The target is proteinase inhibitor I36 SMPI from Streptomyces, and the binder is a 72-residue minibinder.

Target sequence: MSIFRKVMTRVVAVTASAAAVTAALPAPASADVIAVFRAGDGTLTTCSDATLCVYEHTSFQGEMFGIVGNGDIPKFYAPSQNENLNDKASSVVSNSSLSYCFFDGTNYTGAKFLVGFNKLYPNLNSAGFGDKLSSWKVGAC

Starting design: MKRLIVDGILIEYEEKDDEYIFYSTNNGKEYEVHIYAKNASDEQIKEAIRLGRRIVEKITSKDPIIKLYILN

Modelled complex:
Amino acid sequence: MSIFRKVMTRVVAVTASAAAVTAALPAPASADVIAVFRAGDGTLTTCSDATLCVYEHTSFQGEMFGIVGNGDIPKFYAPSQNENLNDKASSVVSNSSLSYCFFDGTNYTGAKFLVGFNKLYPNLNSAGFGDKLSSWKVGAC
Amino acid sequence: MKRLIVDGILIEYEEKDDEYIFYSTNNGKEYEVHIYAKNASDEQIKEAIRLGRRIVEKITSKDPIIKLYILN
């Protein structure tokens, strides 16, 4: 059981799985999710090339975190603390054809807020979700 | 200084560790595009360069720095 099972099993979770997953990545022009960090200016233009954007302040102002492509975010990360919007998001622009489930806690935990496809949320405080966002998943809550 | 061809255009960029920096101009103003990526393939870098160029082509902000982070 020590053999290639190690490539295929155990530790399962460990090994082979990781290598196989890496090898399974799309070879052609597969686009990964690209995070975009910009300053919002109160217009939708700052999100026009992105799929989903969140802004520090209401009405699409303050620091902006956006993604190009659709993907899950288990925990917000940024080049600097001022650019990390964990527990700071107050407005949202969705240009996605997919819905997103926003979570109050990291790793998809805590209170939930559904972001509909192609929707604008100029004030998350109106839904009781201002300054809460800590993770999101593609799809319905 | 390294070079890539992206959509028939020669792009010169700086590379250090996990950071790639190139410059793009709109209306006589130069913008810095910083691309952060670990173990990025040439294809992933080309896609990020394409995005950065599109952002600069439409830019109305005076903020000269755009930051892109390839997530894996």

Every structure and every outcome described here was computed by a model; none was measured in an experiment.

## Trial 1: Asp63 to Ser

The substitution was Asp63 to Ser, in a loop of the binder. By the score it was level with the template, which at this point was the starting design, so the template stayed as it was. Asp63 had only grazed the target's Ala39, and Ser63 made no lasting contact with the target at all. The likely reason for the flat result is that a side chain with so little to do at the interface had little to lose.

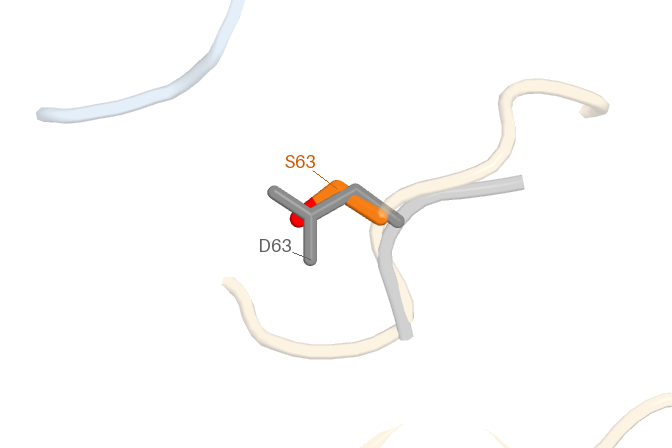
Asp63 to Ser, with the old side chain in gray and the new one in orange; target residues would be blue, but none is close enough to be drawn. These views use one predicted model apiece and draw its polar contacts as dashes; the text counts only contacts that most of the models share.

## Trial 2: Glu47 to Arg

The substitution was Glu47 to Arg, in helix 1 of the binder. It was superior by the score and became the new template. Glu47 had made only a glancing contact with the target's Ile34. Arg47 lay against both Ile34 and Asp32, and its side chain hydrogen-bonded to the backbone of Asp32. Charge probably matters here: a negative side chain near the target's Asp32 gave way to a positive one.

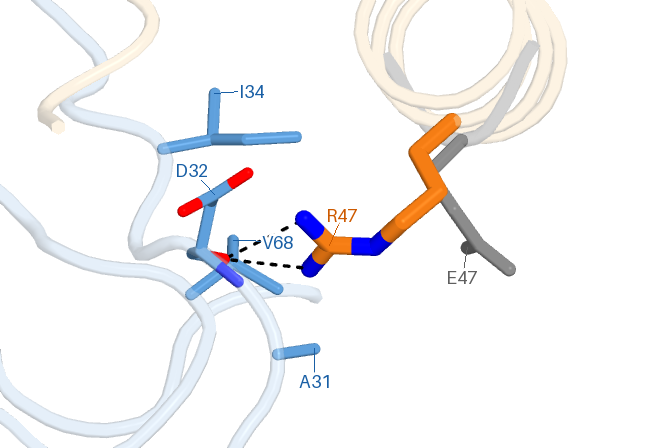
Glu47 to Arg, with the target's Ala31, Asp32, Ile34 and Val68.

## Trial 3: Leu68 to Ile

The substitution was Leu68 to Ile, in strand 5 of the binder. This variant was predicted to impair binding, and the template was kept. Leu68 had packed against the target's Ile34 and Val36. Ile68 only grazed Ile34 and Ala35, and the binder shifted on the target. Since both side chains are greasy and equal in size, the difference probably lies in their shape.

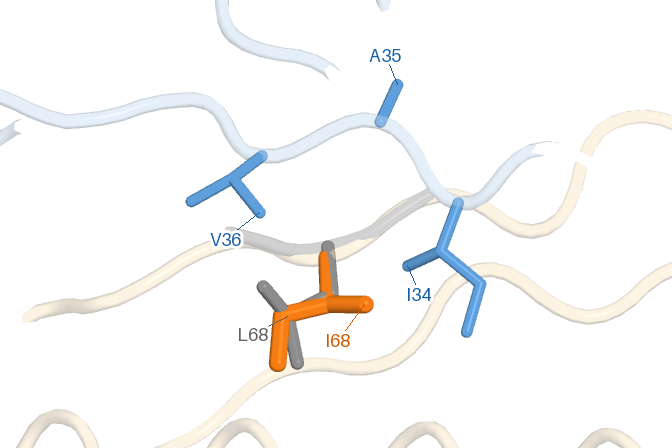
Leu68 to Ile, with the target's Ile34, Ala35 and Val36.

## Trial 4: Ile55 to Trp

The substitution was Ile55 to Trp, in helix 1. It was far inferior by the score, and the template did not change. Ile55 had packed against the target's Asp49. With Trp55 the model no longer placed the binder with confidence, so its new contacts cannot be read. The much larger aromatic side chain may simply have been too big for the space beside Asp49.

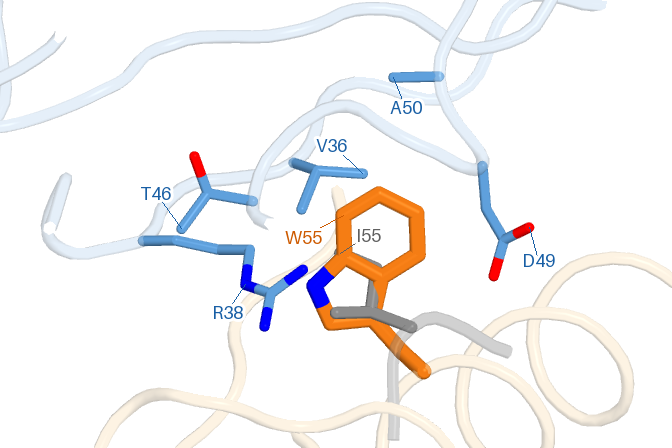
Ile55 to Trp, with the target's Val36, Arg38, Thr46, Asp49 and Ala50.

## Trial 5: Leu51 to Gly and Tyr69 to Phe

Two substitutions were made together: Leu51 to Gly in helix 1, and Tyr69 to Phe in strand 5. The pair was predicted to impair binding severely, and the template stood. Leu51 had packed on the target's Ile34 and Val68. Tyr69 had paired its backbone with that of Ala35 and packed on Phe37, Tyr77 and Pro79. No trustworthy placement remained for the variant. Losing the whole Leu51 side chain is a plausible cause, but this trial alone cannot divide the blame.

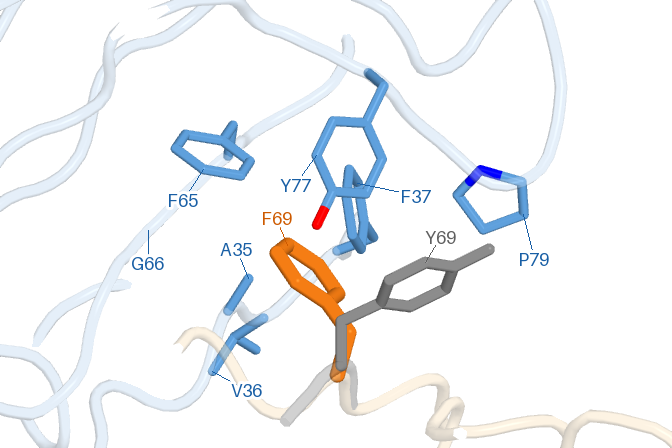
Tyr69 to Phe, laid onto the earlier design's pose, with the target's Ala35, Val36, Phe37, Phe65, Gly66, Tyr77 and Pro79.

## Trial 6: Lys58 to Arg

The substitution was Lys58 to Arg, in helix 1. The score barely distinguished it from the template, which was retained. Lys58 had packed on the target's Asp49 and formed a salt bridge with it, and Arg58 did both as well. The binder shifted a little: Lys67 gained packing on Phe37, while Tyr69 lost its packing on Tyr77. Keeping the positive charge opposite Asp49 probably explains the even result.

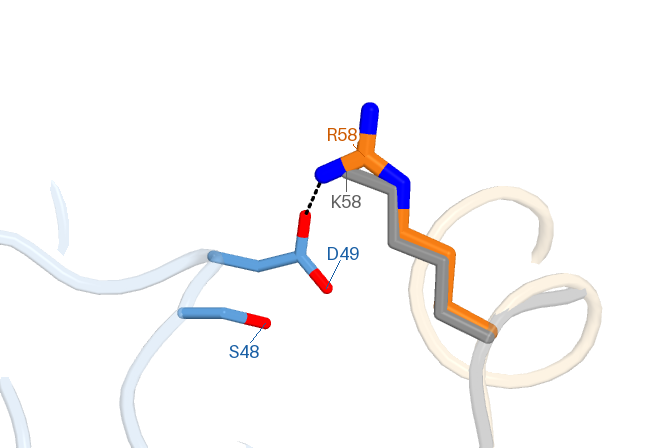
Lys58 to Arg, with the target's Ser48 and Asp49.

## Trial 7: Ala48 to Leu

The substitution was Ala48 to Leu, in helix 1. It was predicted to improve binding, and this design became the template. Ala48 had only skimmed the target's Ile34, whereas Leu48 packed against it. The likely benefit is a larger greasy side chain meeting a greasy residue. The pose also shifted: the binder's Thr60 gained a hydrogen bond to Asp41 and its Asp63 packed on Ala39, though Asp63 also came near the like-charged Glu63 of the target.

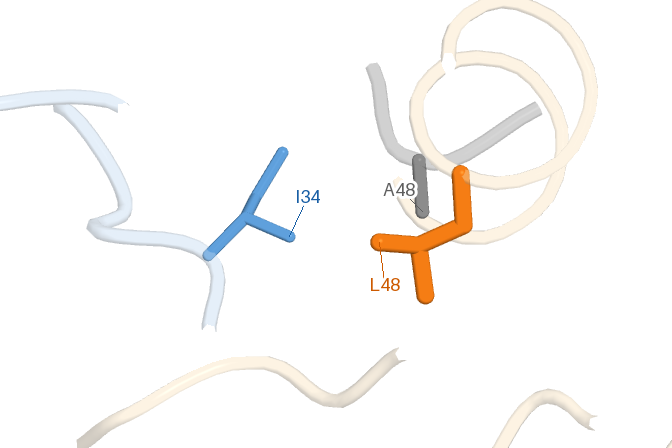
Ala48 to Leu, with the target's Ile34.

## Trial 8: Arg54 to Leu and Ile65 to Lys

Two substitutions were made together: Arg54 to Leu in helix 1, and Ile65 to Lys in strand 5. Together they were far inferior by the score, so the template was unchanged. Arg54 had formed a salt bridge with the target's Asp49, while Ile65 had only brushed Phe37 and Arg38. The model found no reliable pose for the variant. Loss of the positive charge facing Asp49 may have contributed, but the effects of the two changes cannot be separated.

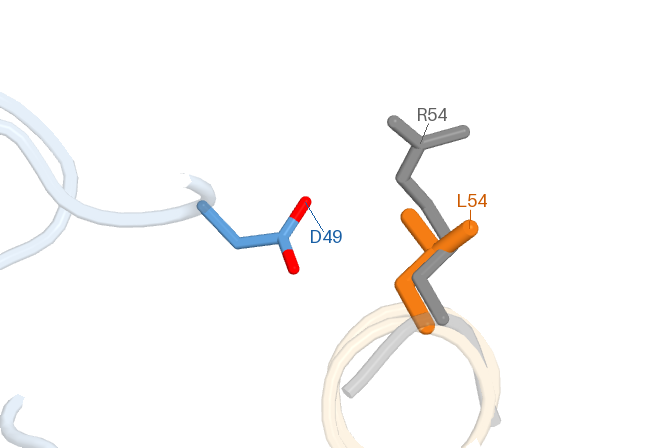
Arg54 to Leu, laid onto the earlier design's pose, with the target's Asp49.

## Trial 9: Ser61 to Asp

The substitution was Ser61 to Asp, in a loop of the binder. By the score it was inferior, and the template remained in place. Ser61 had lightly touched the target's Ala39 and Asp41; Asp61 held no steady contact. The pose shifted, which also moved the binder's Asp63 away from the target's Glu63. A new negative charge near Asp41 would be expected to be unwelcome, and that may account for the loss.

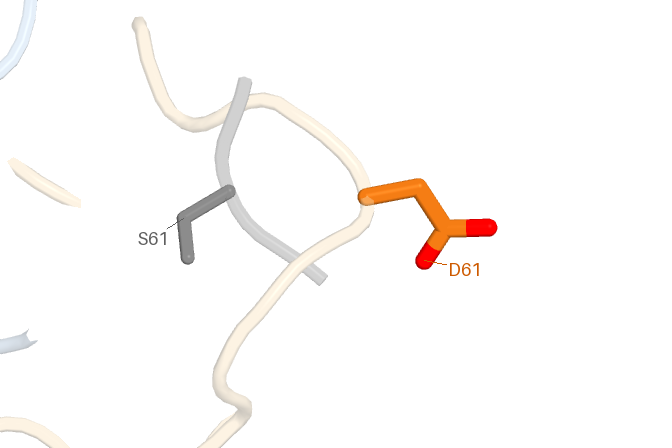
Ser61 to Asp, with no target residue close enough to be drawn.

## Trial 10: Leu51 to Arg and Leu68 to Lys

Two substitutions were made together: Leu51 to Arg in helix 1, and Leu68 to Lys in strand 5. The outcome was a large predicted loss of binding, and the template was not replaced. Leu51 had packed on the target's Ile34 and Val68, and Leu68 on Val36. No dependable pose survived. Putting charged side chains against greasy target residues is the probable fault, though the share owed to each is unknown.

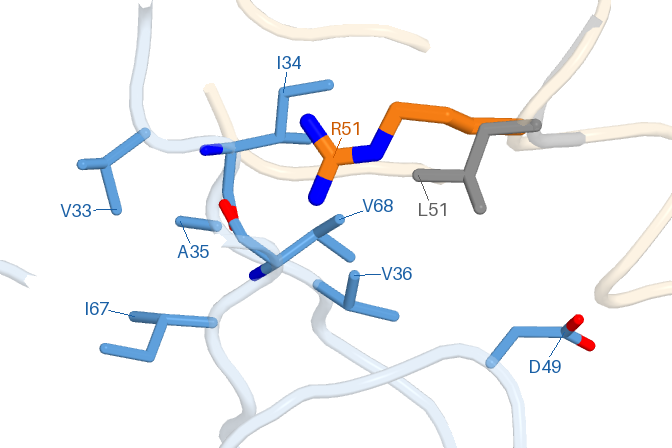
Leu51 to Arg, laid onto the earlier design's pose, with the target's Val33, Ile34, Ala35, Val36, Asp49, Ile67 and Val68.

## Trial 11: Ile66 to Val

The substitution was Ile66 to Val, in strand 5. It was neither superior nor inferior by the score, and the template carried on. Both side chains made only light contact with the target's Phe37 and Arg38. In a shifted pose, the binder's Glu14, Ile55 and Ile59 gained packing on Val7, Val36 and Arg38 respectively, while Arg47 lost its hydrogen bond to the backbone of Asp32. These gains and losses may have offset each other.

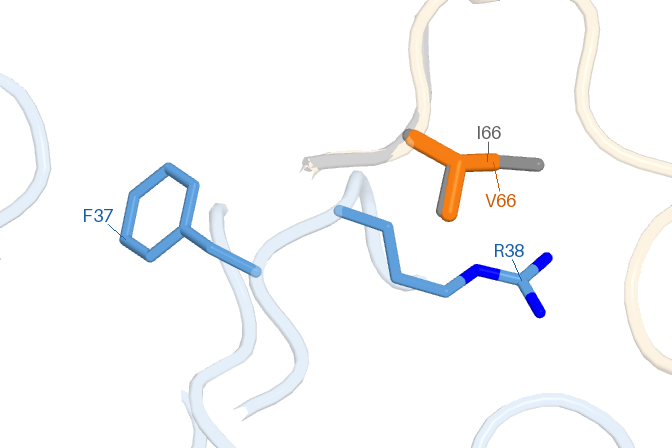
Ile66 to Val, with the target's Phe37 and Arg38.

## Trial 12: Leu51 to Gly

The substitution was Leu51 to Gly, in helix 1, this time alone. It was predicted to impair binding severely, leaving the template as it was. Leu51 had packed on the target's Ile34 and Val68, and without its side chain the model lost confidence in the pose. Removing that greasy contact is probably enough to cause the failure. The earlier pair containing this change therefore says little about Tyr69 to Phe.

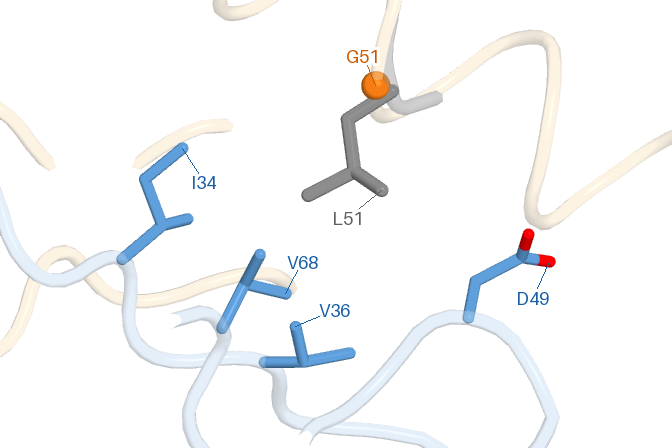
Leu51 to Gly, laid onto the earlier design's pose, with the target's Ile34, Val36, Asp49 and Val68.

## Trial 13: Glu30 to Lys and Tyr69 to Leu

Two substitutions were made together: Glu30 to Lys in strand 4, and Tyr69 to Leu in strand 5. The pair was superior by the score and became the template. Neither Glu30 nor Lys30 steadily touched the target. Leu69 kept the backbone pairing with Ala35 and the packing on Ala35 and Phe37, but gave up Tyr77. After a shift, Thr60 packed on Thr45 and the backbone of Ser61 hydrogen-bonded to Asp41. Leucine evidently can serve at position 69, but the gain cannot be assigned to either change.

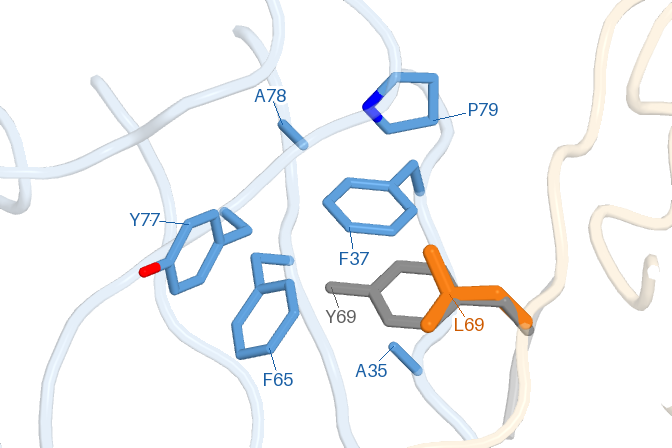
Tyr69 to Leu, with the target's Ala35, Phe37, Phe65, Tyr77, Ala78 and Pro79.

## Trial 14: Lys67 to Ile

The substitution was Lys67 to Ile, in strand 5. It was far inferior by the score, and the template held. Lys67 had paired its backbone with that of Phe37, packed on Phe37, Pro79 and Glu83, and formed a salt bridge with Glu83. Ile67 merely grazed Ala35, in a different pose. An uncharged side chain cannot form that salt bridge, which is a likely part of the loss.

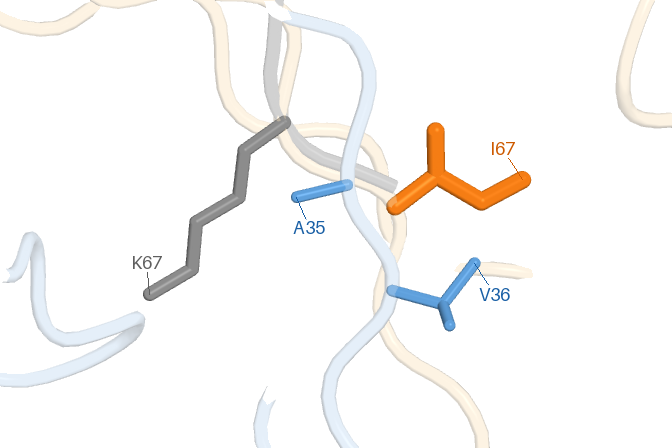
Lys67 to Ile, with the target's Ala35 and Val36.

## Trial 15: Leu51 to Ile

The substitution was Leu51 to Ile, in helix 1. A large predicted loss of binding followed, and the template was kept. Ile51 still packed on the target's Ile34 and Val68, just as Leu51 had. Elsewhere, Arg54 lost its salt bridge with Asp49, Ile55 its packing there, and Ser61 its backbone hydrogen bond to Asp41, while Leu68 and Ile70 gained packing on Ile34. The contacts at position 51 itself do not explain the drop; side-chain shape may matter.

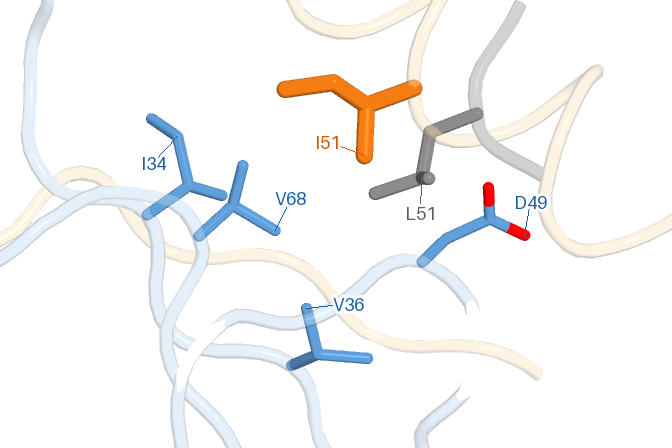
Leu51 to Ile, with the target's Ile34, Val36, Asp49 and Val68.

## Trial 16: Ile66 to Leu

The substitution was Ile66 to Leu, in strand 5. It proved far inferior by the score, so the template stayed. Ile66 had lightly touched Phe37; Leu66 lightly touched Val36, Phe37 and Arg38. The pose shifted, costing Arg47 its hydrogen bond to the backbone of Asp32, Thr60 its packing on Thr45, and Ser61 its backbone hydrogen bond to Asp41. The direct contacts do not account for so large a drop, though leucine's different shape may have prompted the shift.

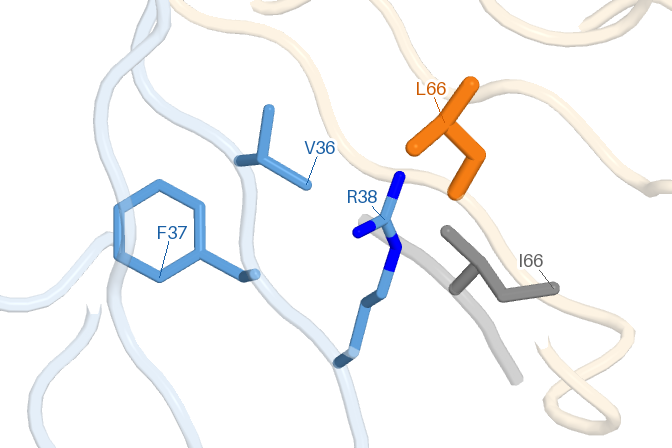
Ile66 to Leu, with the target's Val36, Phe37 and Arg38.

## The final design

The best design was the one from trial 13, carrying Glu47 to Arg, Ala48 to Leu, Glu30 to Lys and Tyr69 to Leu. It was far superior to the starting design by the score, with a confidently predicted interface.

Final design: MKRLIVDGILIEYEEKDDEYIFYSTNNGKKYEVHIYAKNASDEQIKRLIRLGRRIVEKITSKDPIIKLLILN

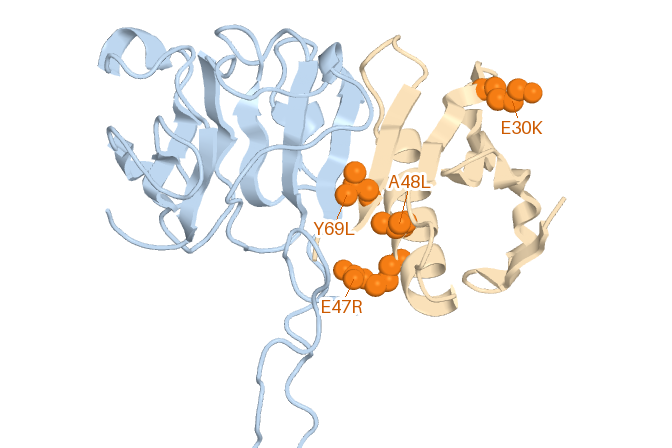
The whole final complex, with the target in pale blue, the binder in pale orange and the side chains that differ from the start as orange spheres.

## What this target wants from a binder

The predictions favor a greasy patch on helix 1 facing the target's Ile34 and Val68. Leucine at 51 is the most firmly supported choice, since glycine and isoleucine each failed badly alone; arginine failed too, though alongside another change. Leucine at 48 is favored over alanine.

Around that patch, they favor positive charge toward the target's acidic residues. Arginine at 47 suits Asp32 better than glutamate did. At 58, lysine and arginine serve equally well opposite Asp49. Arg54 also meets Asp49, but its importance was tested only in a pair. Lys67, facing Glu83, is best kept rather than exchanged for isoleucine.

Strand 5 pairs its backbone with the target's strand at Ala35 and Phe37, and its side chains look sensitive to shape. Leucine is preferred over isoleucine at 68. Position 66 accepts isoleucine or valine but not leucine. Leucine works at 69, though its own contribution is unproven.

The predictions advise against tryptophan at 55 and aspartate at 61, near Asp41. Position 63 seems tolerant, with aspartate and serine scoring alike, so it offers little to gain from that exchange.